# Design review: a nanobody against a DUF538 protein

The starting design is a 126-residue nanobody modelled against a DUF538 domain-containing protein from a flowering plant.

Target sequence: MSLNTILTWSLVFFLFLTVSDQKPTAYDAVKSYNLPPGILPKGVVDYELNPKTGDFKVYFNGTCDFSIQSYQLKYKSTISGVISAGQVKNLKGVSVKVLFFWVNIVEVSLDGGDLDFSVGIASASFPAVDFEESPQCGCGFDCNGLLFSS

Starting sequence: AVQLQASGGGFVQPGGSLRLSCAASGFLPNVVFSGWFRQAPGKEREFVSAILLSNDNTYYADSVKGRFTISRDNSKNTVYLQMNSLRAEDTATYYCARVGFESARGGGKAGNYIVWGQGTQVTVSS

Co-folded model of the target and the binder:
């Protein structure tokens, strides 16, 4: 085998190793279940997913608060649930403020181009296209202009 | 349009009792809680009590805890406020409210919605 042949195989091997060793992001994992990545805010530190059961945990550095339109949302530093095609059930660690009370969001599902957020007995729907990007902690989707100043 | 009708106010001596009722004229979608608020002349409307429909948990302002009880009757689409041991500072117009989710379906504005009832006067006077 020539030196050039050995180098060529070594470069191809390195490319395969680097590609095959990369863990998908939490946002990529959400997309693989036919859900928009915007159901998770930016700032995911790590996650665990059992692909056989859909059991997951997602980790953030701290509590993540933001608003979507008039709704105030809170993500705890660890959230958990069961993910499947187009759906998250048994969601824990995510809440919406209703007047004075924090109410747990227990399910998120895709229904006919809308994303439904359920607190059990009641739900709110948003166009799924609004969640193609992930919201930022603090400003949500309305983070115009001032972000570039850092 | 769905209306909330609050009733049961009146004149009562200190230490007395009243029962307020709030009936809805029709269906309100995606209601999360029903509640009572009050407003004395020259003051801001303040929270009195709420019942969360997901679990029937009840909540009270500190000023009314132990004296007021909120309840509901789903068959009549009605929420009640039992007011015992009334005091002069409980004098106010009492408003019932239903709070629910408004969806952004079809590109509309999403947020909480509030339907207010007309007030019923409670006057506690010696």
């Amino acid at each position: 085998m020539s030196l050039n042949t050995i180098l060529t195989w070594s470069l191809v091997f390195f490319l395969f190793l680097t590609v095959s060793d990369q863990k998908p992001t939490a946002y990529d994992a959400v997309k693989s279940y036919n859900l928009p990545p915007g159901i998770l805010p930016k700032g995911v530190v790590d996650y665990e997913l059992n692909p056989k059961t859909g059991d997951f945990k997602v980790y953030f550095n701290g509590t993540c608060d933001f608003s979507i339109q008039s709704y105030q949302l809170k993500y705890k530093s660890t959230i958990s649930g069961v993910i499947s095609a187009g759906q998250v059930k048994n969601l824990k660690g995510v809440s919406v403020k209703v007047l004075f009370f924090w109410v747990n969001i227990v399910e998120v599902s895709l229904d006919g181009g809308d994303l439904d957020f359920s607190v059990g007995i009641a739900s709110a729907s948003f166009p799924a296209v609004d969640f193609e990007e992930s919201p930022q902690c603090g400003c949500g989707f309305d983070c115009n202009g001032l972000l570039f100043s850092s | 349009a769905v209306q909330l009708q609050a009733s049961g106010g009146g004149f009562v001596q200190p230490g007395g009792s009243l029962r307020l009722s709030c009936a809805a004229s029709g269906f309100l979608p995606n209601v999360v809680f029903s509640g009572w608020f009050r407003q004395a002349p020259g003051k801001e409307r303040e929270f009195v009590s709420a019942i969360l429909l997901s679990n029937d948990n009840t909540y009270y302002a500190d000023s009314v805890k132990g004296r007021f009880t909120i309840s509901r009757d789903n068959s009549k689409n009605t929420v009640y406020l039992q007011m015992n041991s009334l005091r002069a500072e409980d004098t106010a117009t009492y408003y019932c409210a239903r709070v629910g989710f408004e969806s952004a379906r079809g590109g509309g504005k999403a947020g909480n919605y509030i339907v207010w009832g007309q007030g019923t006067q409670v006057t506690v006077s010696s």

Numbering is sequential along each chain, without an antibody scheme. All structures and binding effects here are computed rather than measured, and may be mistaken.

The binder sits on a largely hydrophobic patch of strands and loops. Its CDR3 lays Phe101 across the patch and makes backbone hydrogen bonds with target Gln69, Ser70, Tyr71 and Ser125. CDR1 meets target Val98 and Ala122, while CDR2 and the framework gather around the target's Phe100 and its own Phe101. Each round mutates the reference, meaning the best design so far.

## Round 1: Val32→Tyr

The predicted effect of Val32→Tyr in CDR1 is unfavorable for binding. Valine touches only target Val98, whereas tyrosine also reaches Val103, Val119 and Ala122. Target Ala124 meanwhile trades binder Phe101 for Ser103, so the ring may crowd CDR3 despite its extra contacts. Valine stays.

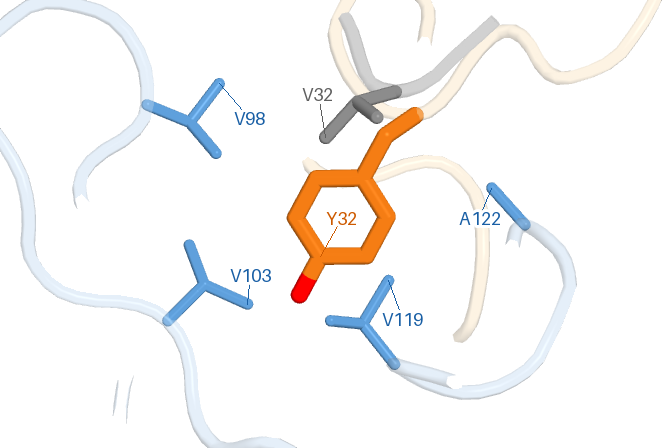
Val32→Tyr, with the old side chain gray, the new one orange, and target Val98, Val103, Val119 and Ala122 blue. Here and below, any dashes link polar atoms that lie close in one sampled model; a bond that most other predictions lack is treated as absent in the text.

## Round 2: Phe101→Asn

Introducing Phe101→Asn into the binder should make binding much weaker. The CDR3 phenylalanine lies against target Tyr71, Val96, Val98, Val119 and Ala122 through Ala124; with asparagine, the binder cannot be placed reliably. A small polar amide probably suits this greasy surface poorly. Phenylalanine stays.

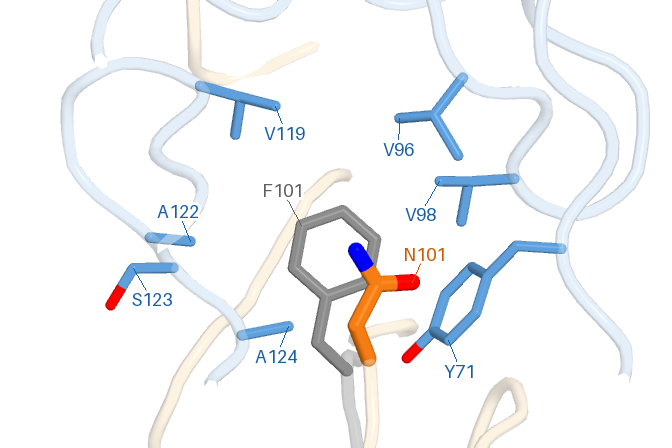
Phe101→Asn among target Tyr71, Val96, Val98, Val119 and Ala122 through Ala124.

## Round 3: Val32→Trp

Val32→Trp likely gives a far poorer binder than the reference. Valine rests on target Val98, but the tryptophan variant yields no dependable model of the complex. Together with tyrosine, this suggests limited room at position 32, and valine is retained.

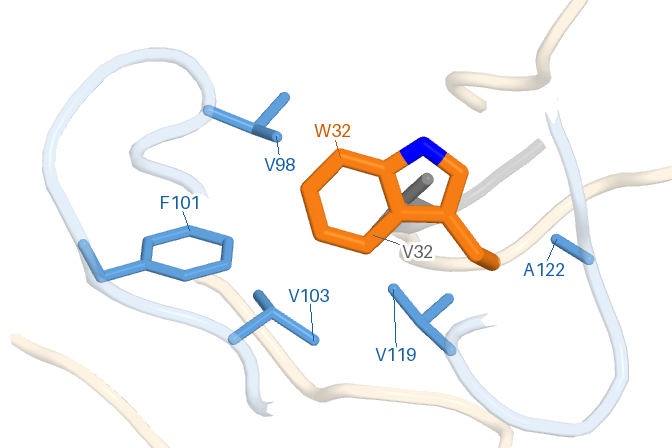
Val32→Trp with target Val98, Phe101, Val103, Val119 and Ala122.

## Round 4: Ser54→Val

One would expect the Ser54→Val variant to bind more tightly than the reference. Both CDR2 side chains touch target Ile121, but branched valine plausibly fits that hydrophobic loop residue more snugly. Elsewhere, binder Val32 gains target Val103, and binder Phe37 loses target Leu99. Val54 is carried forward.

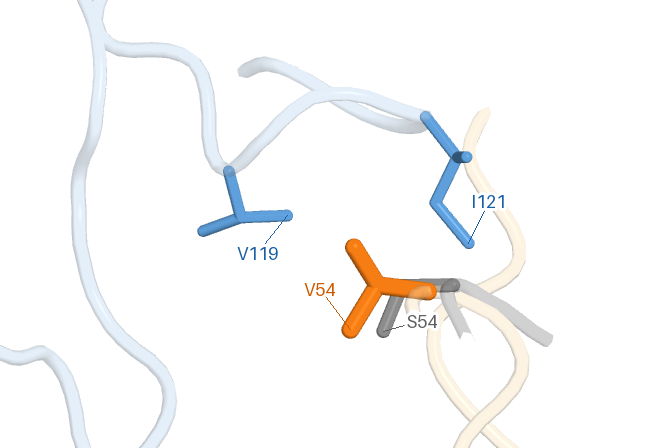
Ser54→Val beside target Val119 and Ile121.

## Round 5: Gly100→Ala

The computed effect of Gly100→Ala in CDR3 is favorable for binding. Neither residue touches the target consistently, so the benefit may come from restricting a flexible loop. Binder Asn112 gains a hydrogen bond to the target Lys97 backbone and binder Lys109 meets target Gln69, while binder Ala50 and Ala110 lose target Phe101 and Phe126, respectively. Ala100 joins the reference.

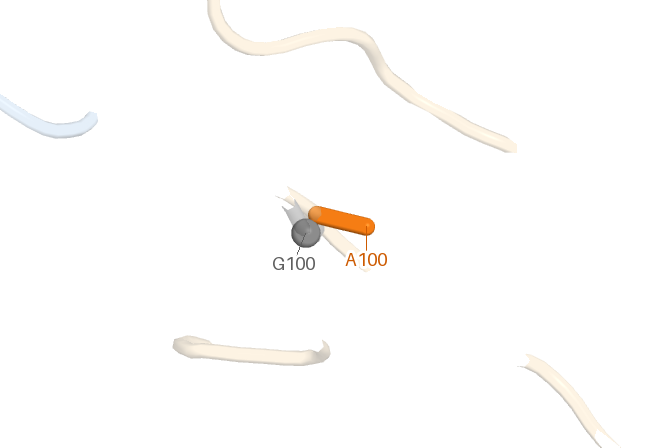
Gly100→Ala, with no target residue near enough to draw.

## Round 6: Ser103→Leu

Adding Ser103→Leu to the binder should weaken binding. This CDR3 serine rests against target Ser125 and hydrogen-bonds to its backbone, whereas leucine finds no lasting contact. Binder Ala104 also loses its backbone bond to Ser125, suggesting that the hydroxyl helps hold the loop against the target strand. Serine stays.

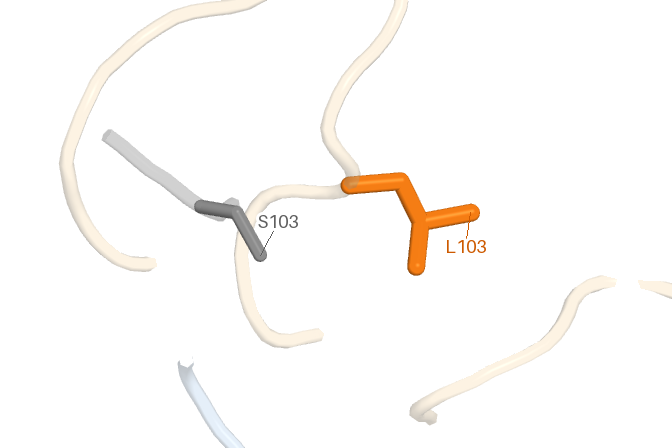
Ser103→Leu, with the old binder superposed on the new pose and no target residue near enough to draw.

## Round 7: Arg105→His and Tyr113→Leu

Arg105→His and Tyr113→Leu together in CDR3 likely make a better binder than the reference. Arg105 forms salt bridges with target Asp114 and Asp116 in the starting model but has no stable partner in the current reference. Histidine hydrogen-bonds to target Asp114 and leans on Pro127, while neither residue at binder position 113 holds a contact.

Binder Asn30 and Val54 gain packing against target Ser123 and Val119, respectively, and binder Lys109 slips from target Gln69. Both mutations are kept, and their contributions cannot be separated.

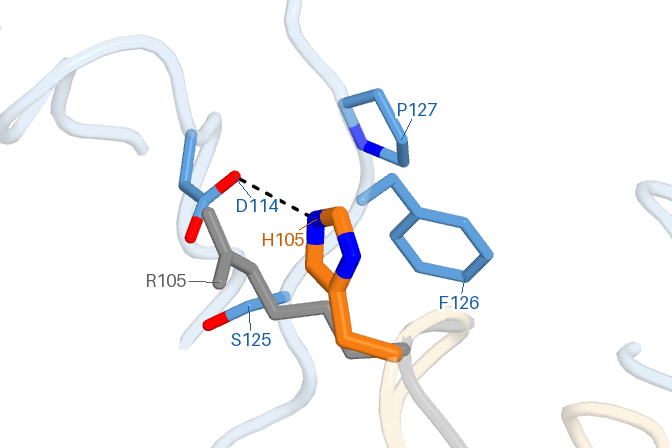
Arg105→His with target Asp114, Ser125, Phe126 and Pro127.

## Round 8: Val99→Gly

One would expect the Val99→Gly variant to bind about as tightly as the reference. Glycine gives up this CDR3 position's contacts with target Val98 and Leu99. Binder Leu52 replaces Phe33 against target Phe101, and binder Val54 loses target Val119. The contacts do not explain why these losses cost so little. Valine remains.

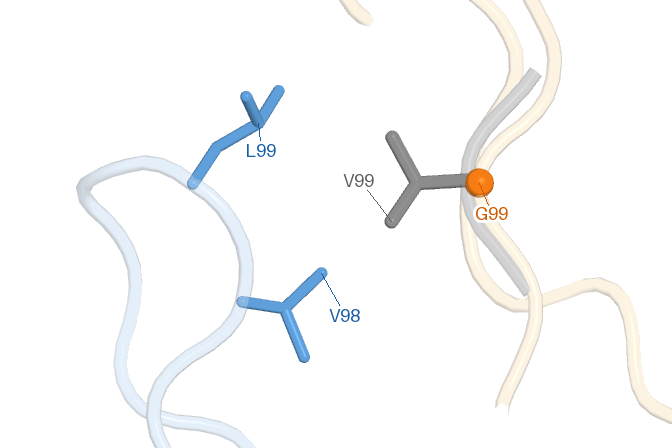
Val99→Gly beside target Val98 and Leu99.

## Round 9: Lys109→Asp

The modelled effect of Lys109→Asp in CDR3 is neutral for binding. Lysine only grazes target Gln69 and Ser70, while aspartate sits against Gln69 and hydrogen-bonds to Ser70 and its backbone. The new bonds may merely repay the cost of shedding water. The reference is unchanged.

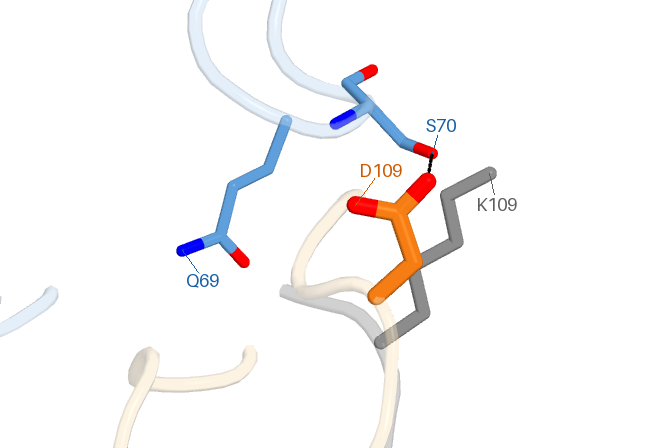
Lys109→Asp beside target Gln69 and Ser70.

## Round 10: Phe101→Leu

Putting Phe101→Leu into the binder should make little difference to binding. Leucine keeps target Tyr71, Val119, Ala122 and Ser123 but loses Val96 and Val98. Binder Val32 and Phe37 pick up target Val103 and Phe100, respectively, as binder Val54 leaves target Val119. Set beside asparagine, this suggests that hydrophobic bulk matters more here than aromaticity. Phenylalanine remains.

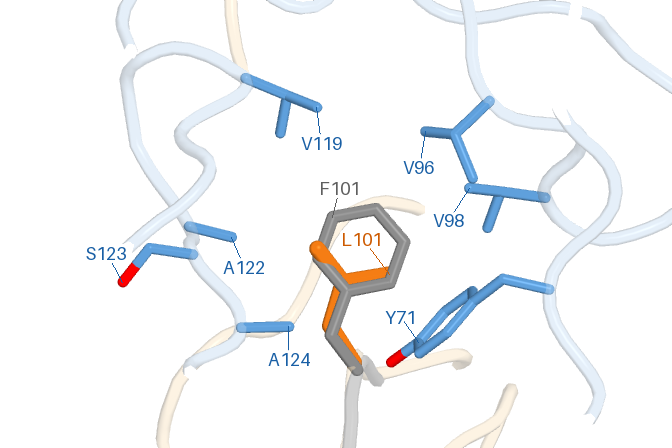
Phe101→Leu among target Tyr71, Val96, Val98, Val119 and Ala122 through Ala124.

## Round 11: Phe33→Leu

With Phe33→Leu in CDR1, the design is likely a better binder than the reference. Leucine preserves the ring's contacts with target Val98 and Phe101 and adds Leu99. The smaller, branched side chain may nestle more easily against this hydrophobic turn. Leu33 is carried forward.

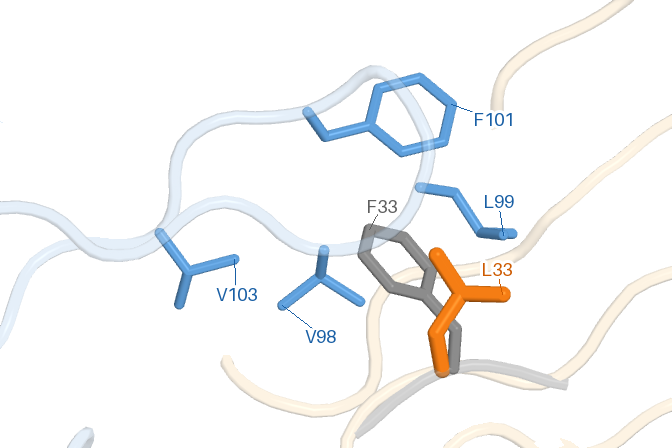
Phe33→Leu with target Val98, Leu99, Phe101 and Val103.

## Round 12: Tyr59→Thr

The Tyr59→Thr variant is expected to bind about as tightly as the reference. Either CDR2 residue touches target Phe101, so a ring seems dispensable here. Binder Leu52 takes over from Phe47 against that same residue, and binder Val54 loses target Val103. Tyrosine stays.

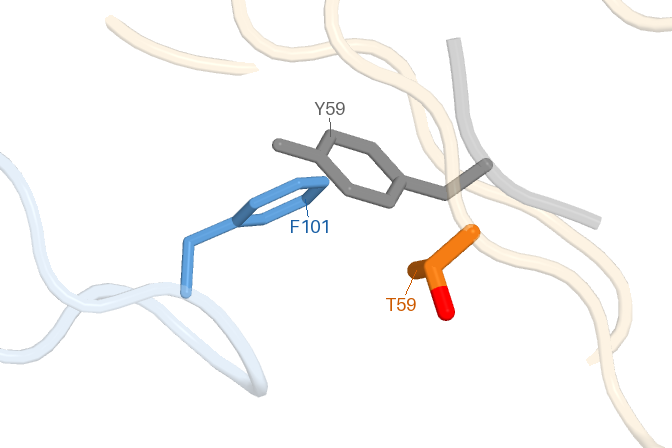
Tyr59→Thr beside target Phe101.

## Round 13: Val54→Thr

The predicted effect of Val54→Thr in CDR2 is neutral for binding. Threonine retains target Val119 and Ile121 but not Val103, and binder Phe47 loses target Phe101. Since threonine resembles valine in shape and serine in polarity, branching may be what counts. Valine remains.

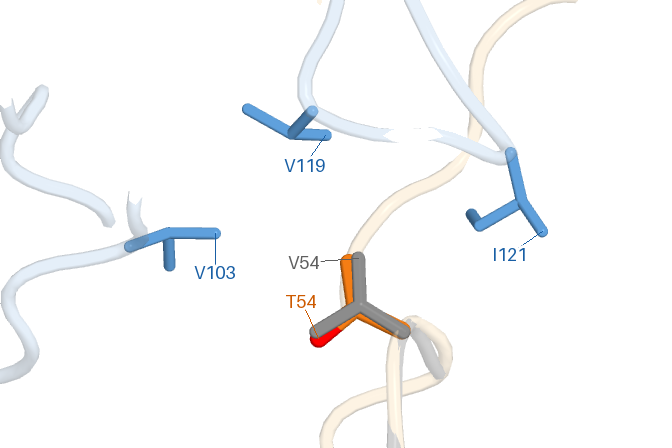
Val54→Thr with target Val103, Val119 and Ile121.

## Round 14: Gly108→Asn

Adding Gly108→Asn should leave binding much the same. Both residues only brush target Gln69, so this CDR3 position appears peripheral. The mutation is not kept.

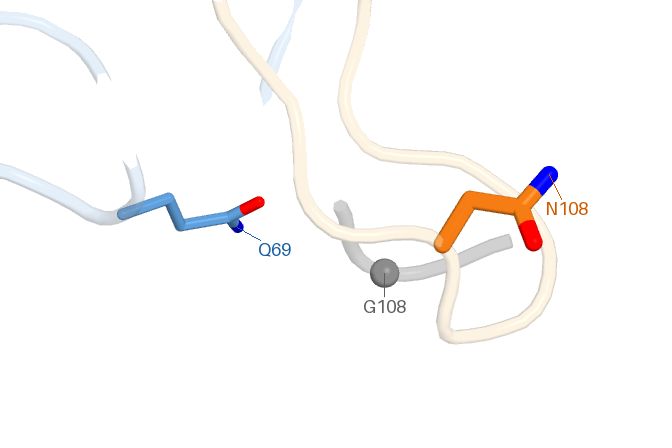
Gly108→Asn near target Gln69.

## Round 15: Asn30→Asp

Asn30→Asp in CDR1 likely leaves the binder on par with the reference. Similarly shaped, both residues lie against target Ala122 and Ser123 and hydrogen-bond to the Ser123 backbone. The added charge seems tolerated, but asparagine stays.

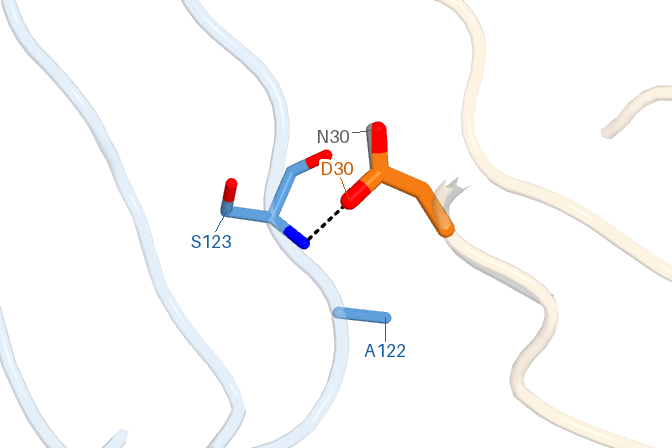
Asn30→Asp beside target Ala122 and Ser123.

## Round 16: Asn30→Leu

One would expect the Asn30→Leu variant to bind more weakly than the reference. Leucine still touches target Ala122 but loses both the packing and the hydrogen bond at Ser123. That bond, shared by asparagine and aspartate, is probably this position's main contribution. The reference stands.

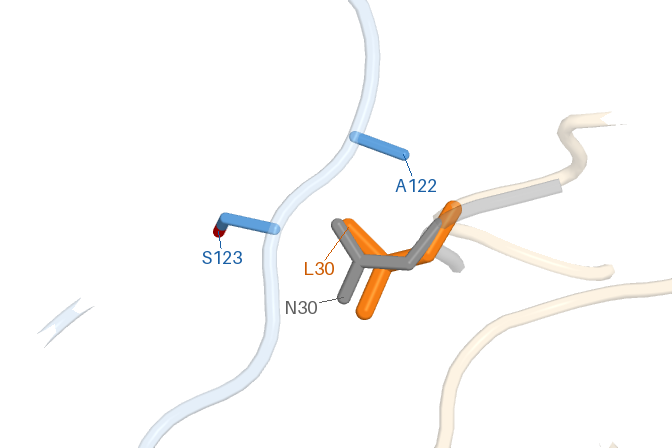
Asn30→Leu beside target Ala122 and Ser123.

## The best design and what the target favors

The best design is the round 11 variant, carrying Phe33→Leu, Ser54→Val, Gly100→Ala, Arg105→His and Tyr113→Leu. It is predicted to bind far better than the start. Its interface is modelled with confidence, although the His105 contacts from round 7 do not persist.

Final sequence: AVQLQASGGGFVQPGGSLRLSCAASGFLPNVVLSGWFRQAPGKEREFVSAILLVNDNTYYADSVKGRFTISRDNSKNTVYLQMNSLRAEDTATYYCARVAFESAHGGGKAGNLIVWGQGTQVTVSS

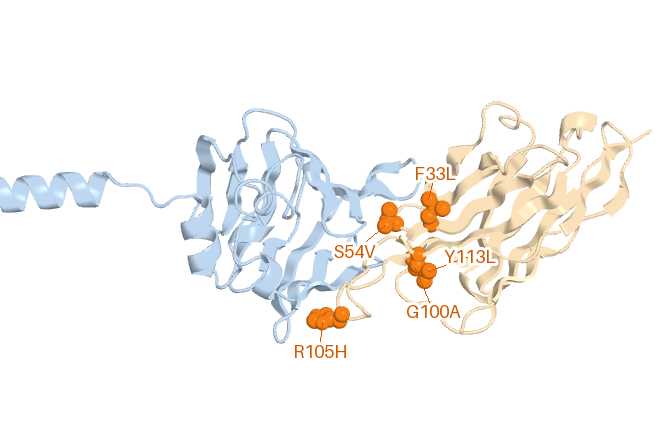
The whole final complex, with the target pale blue, the binder pale orange and side chains that differ from the start as orange spheres.

The predictions favor a hydrophobic center bordered by hydrogen bonds to the target's backbone. Binder position 101 calls for a sizable nonpolar side chain, phenylalanine or leucine. Around it, they favor valine at 32, leucine at 33 against target Val98, Leu99 and Phe101, and valine or threonine at 54 against target Ile121.

At the border, they favor asparagine or aspartate at binder position 30 and serine at 103, bonding to target Ser123 and Ser125. Binder Ala100 and the His105 and Leu113 pair are worth keeping, while positions 59, 99, 108 and 109 each tolerate the one substitution tried. The changes to avoid, on these predictions, are large aromatics at 32, a small polar residue at 101, and leucine in place of the hydrogen-bonding side chains at 30 and 103.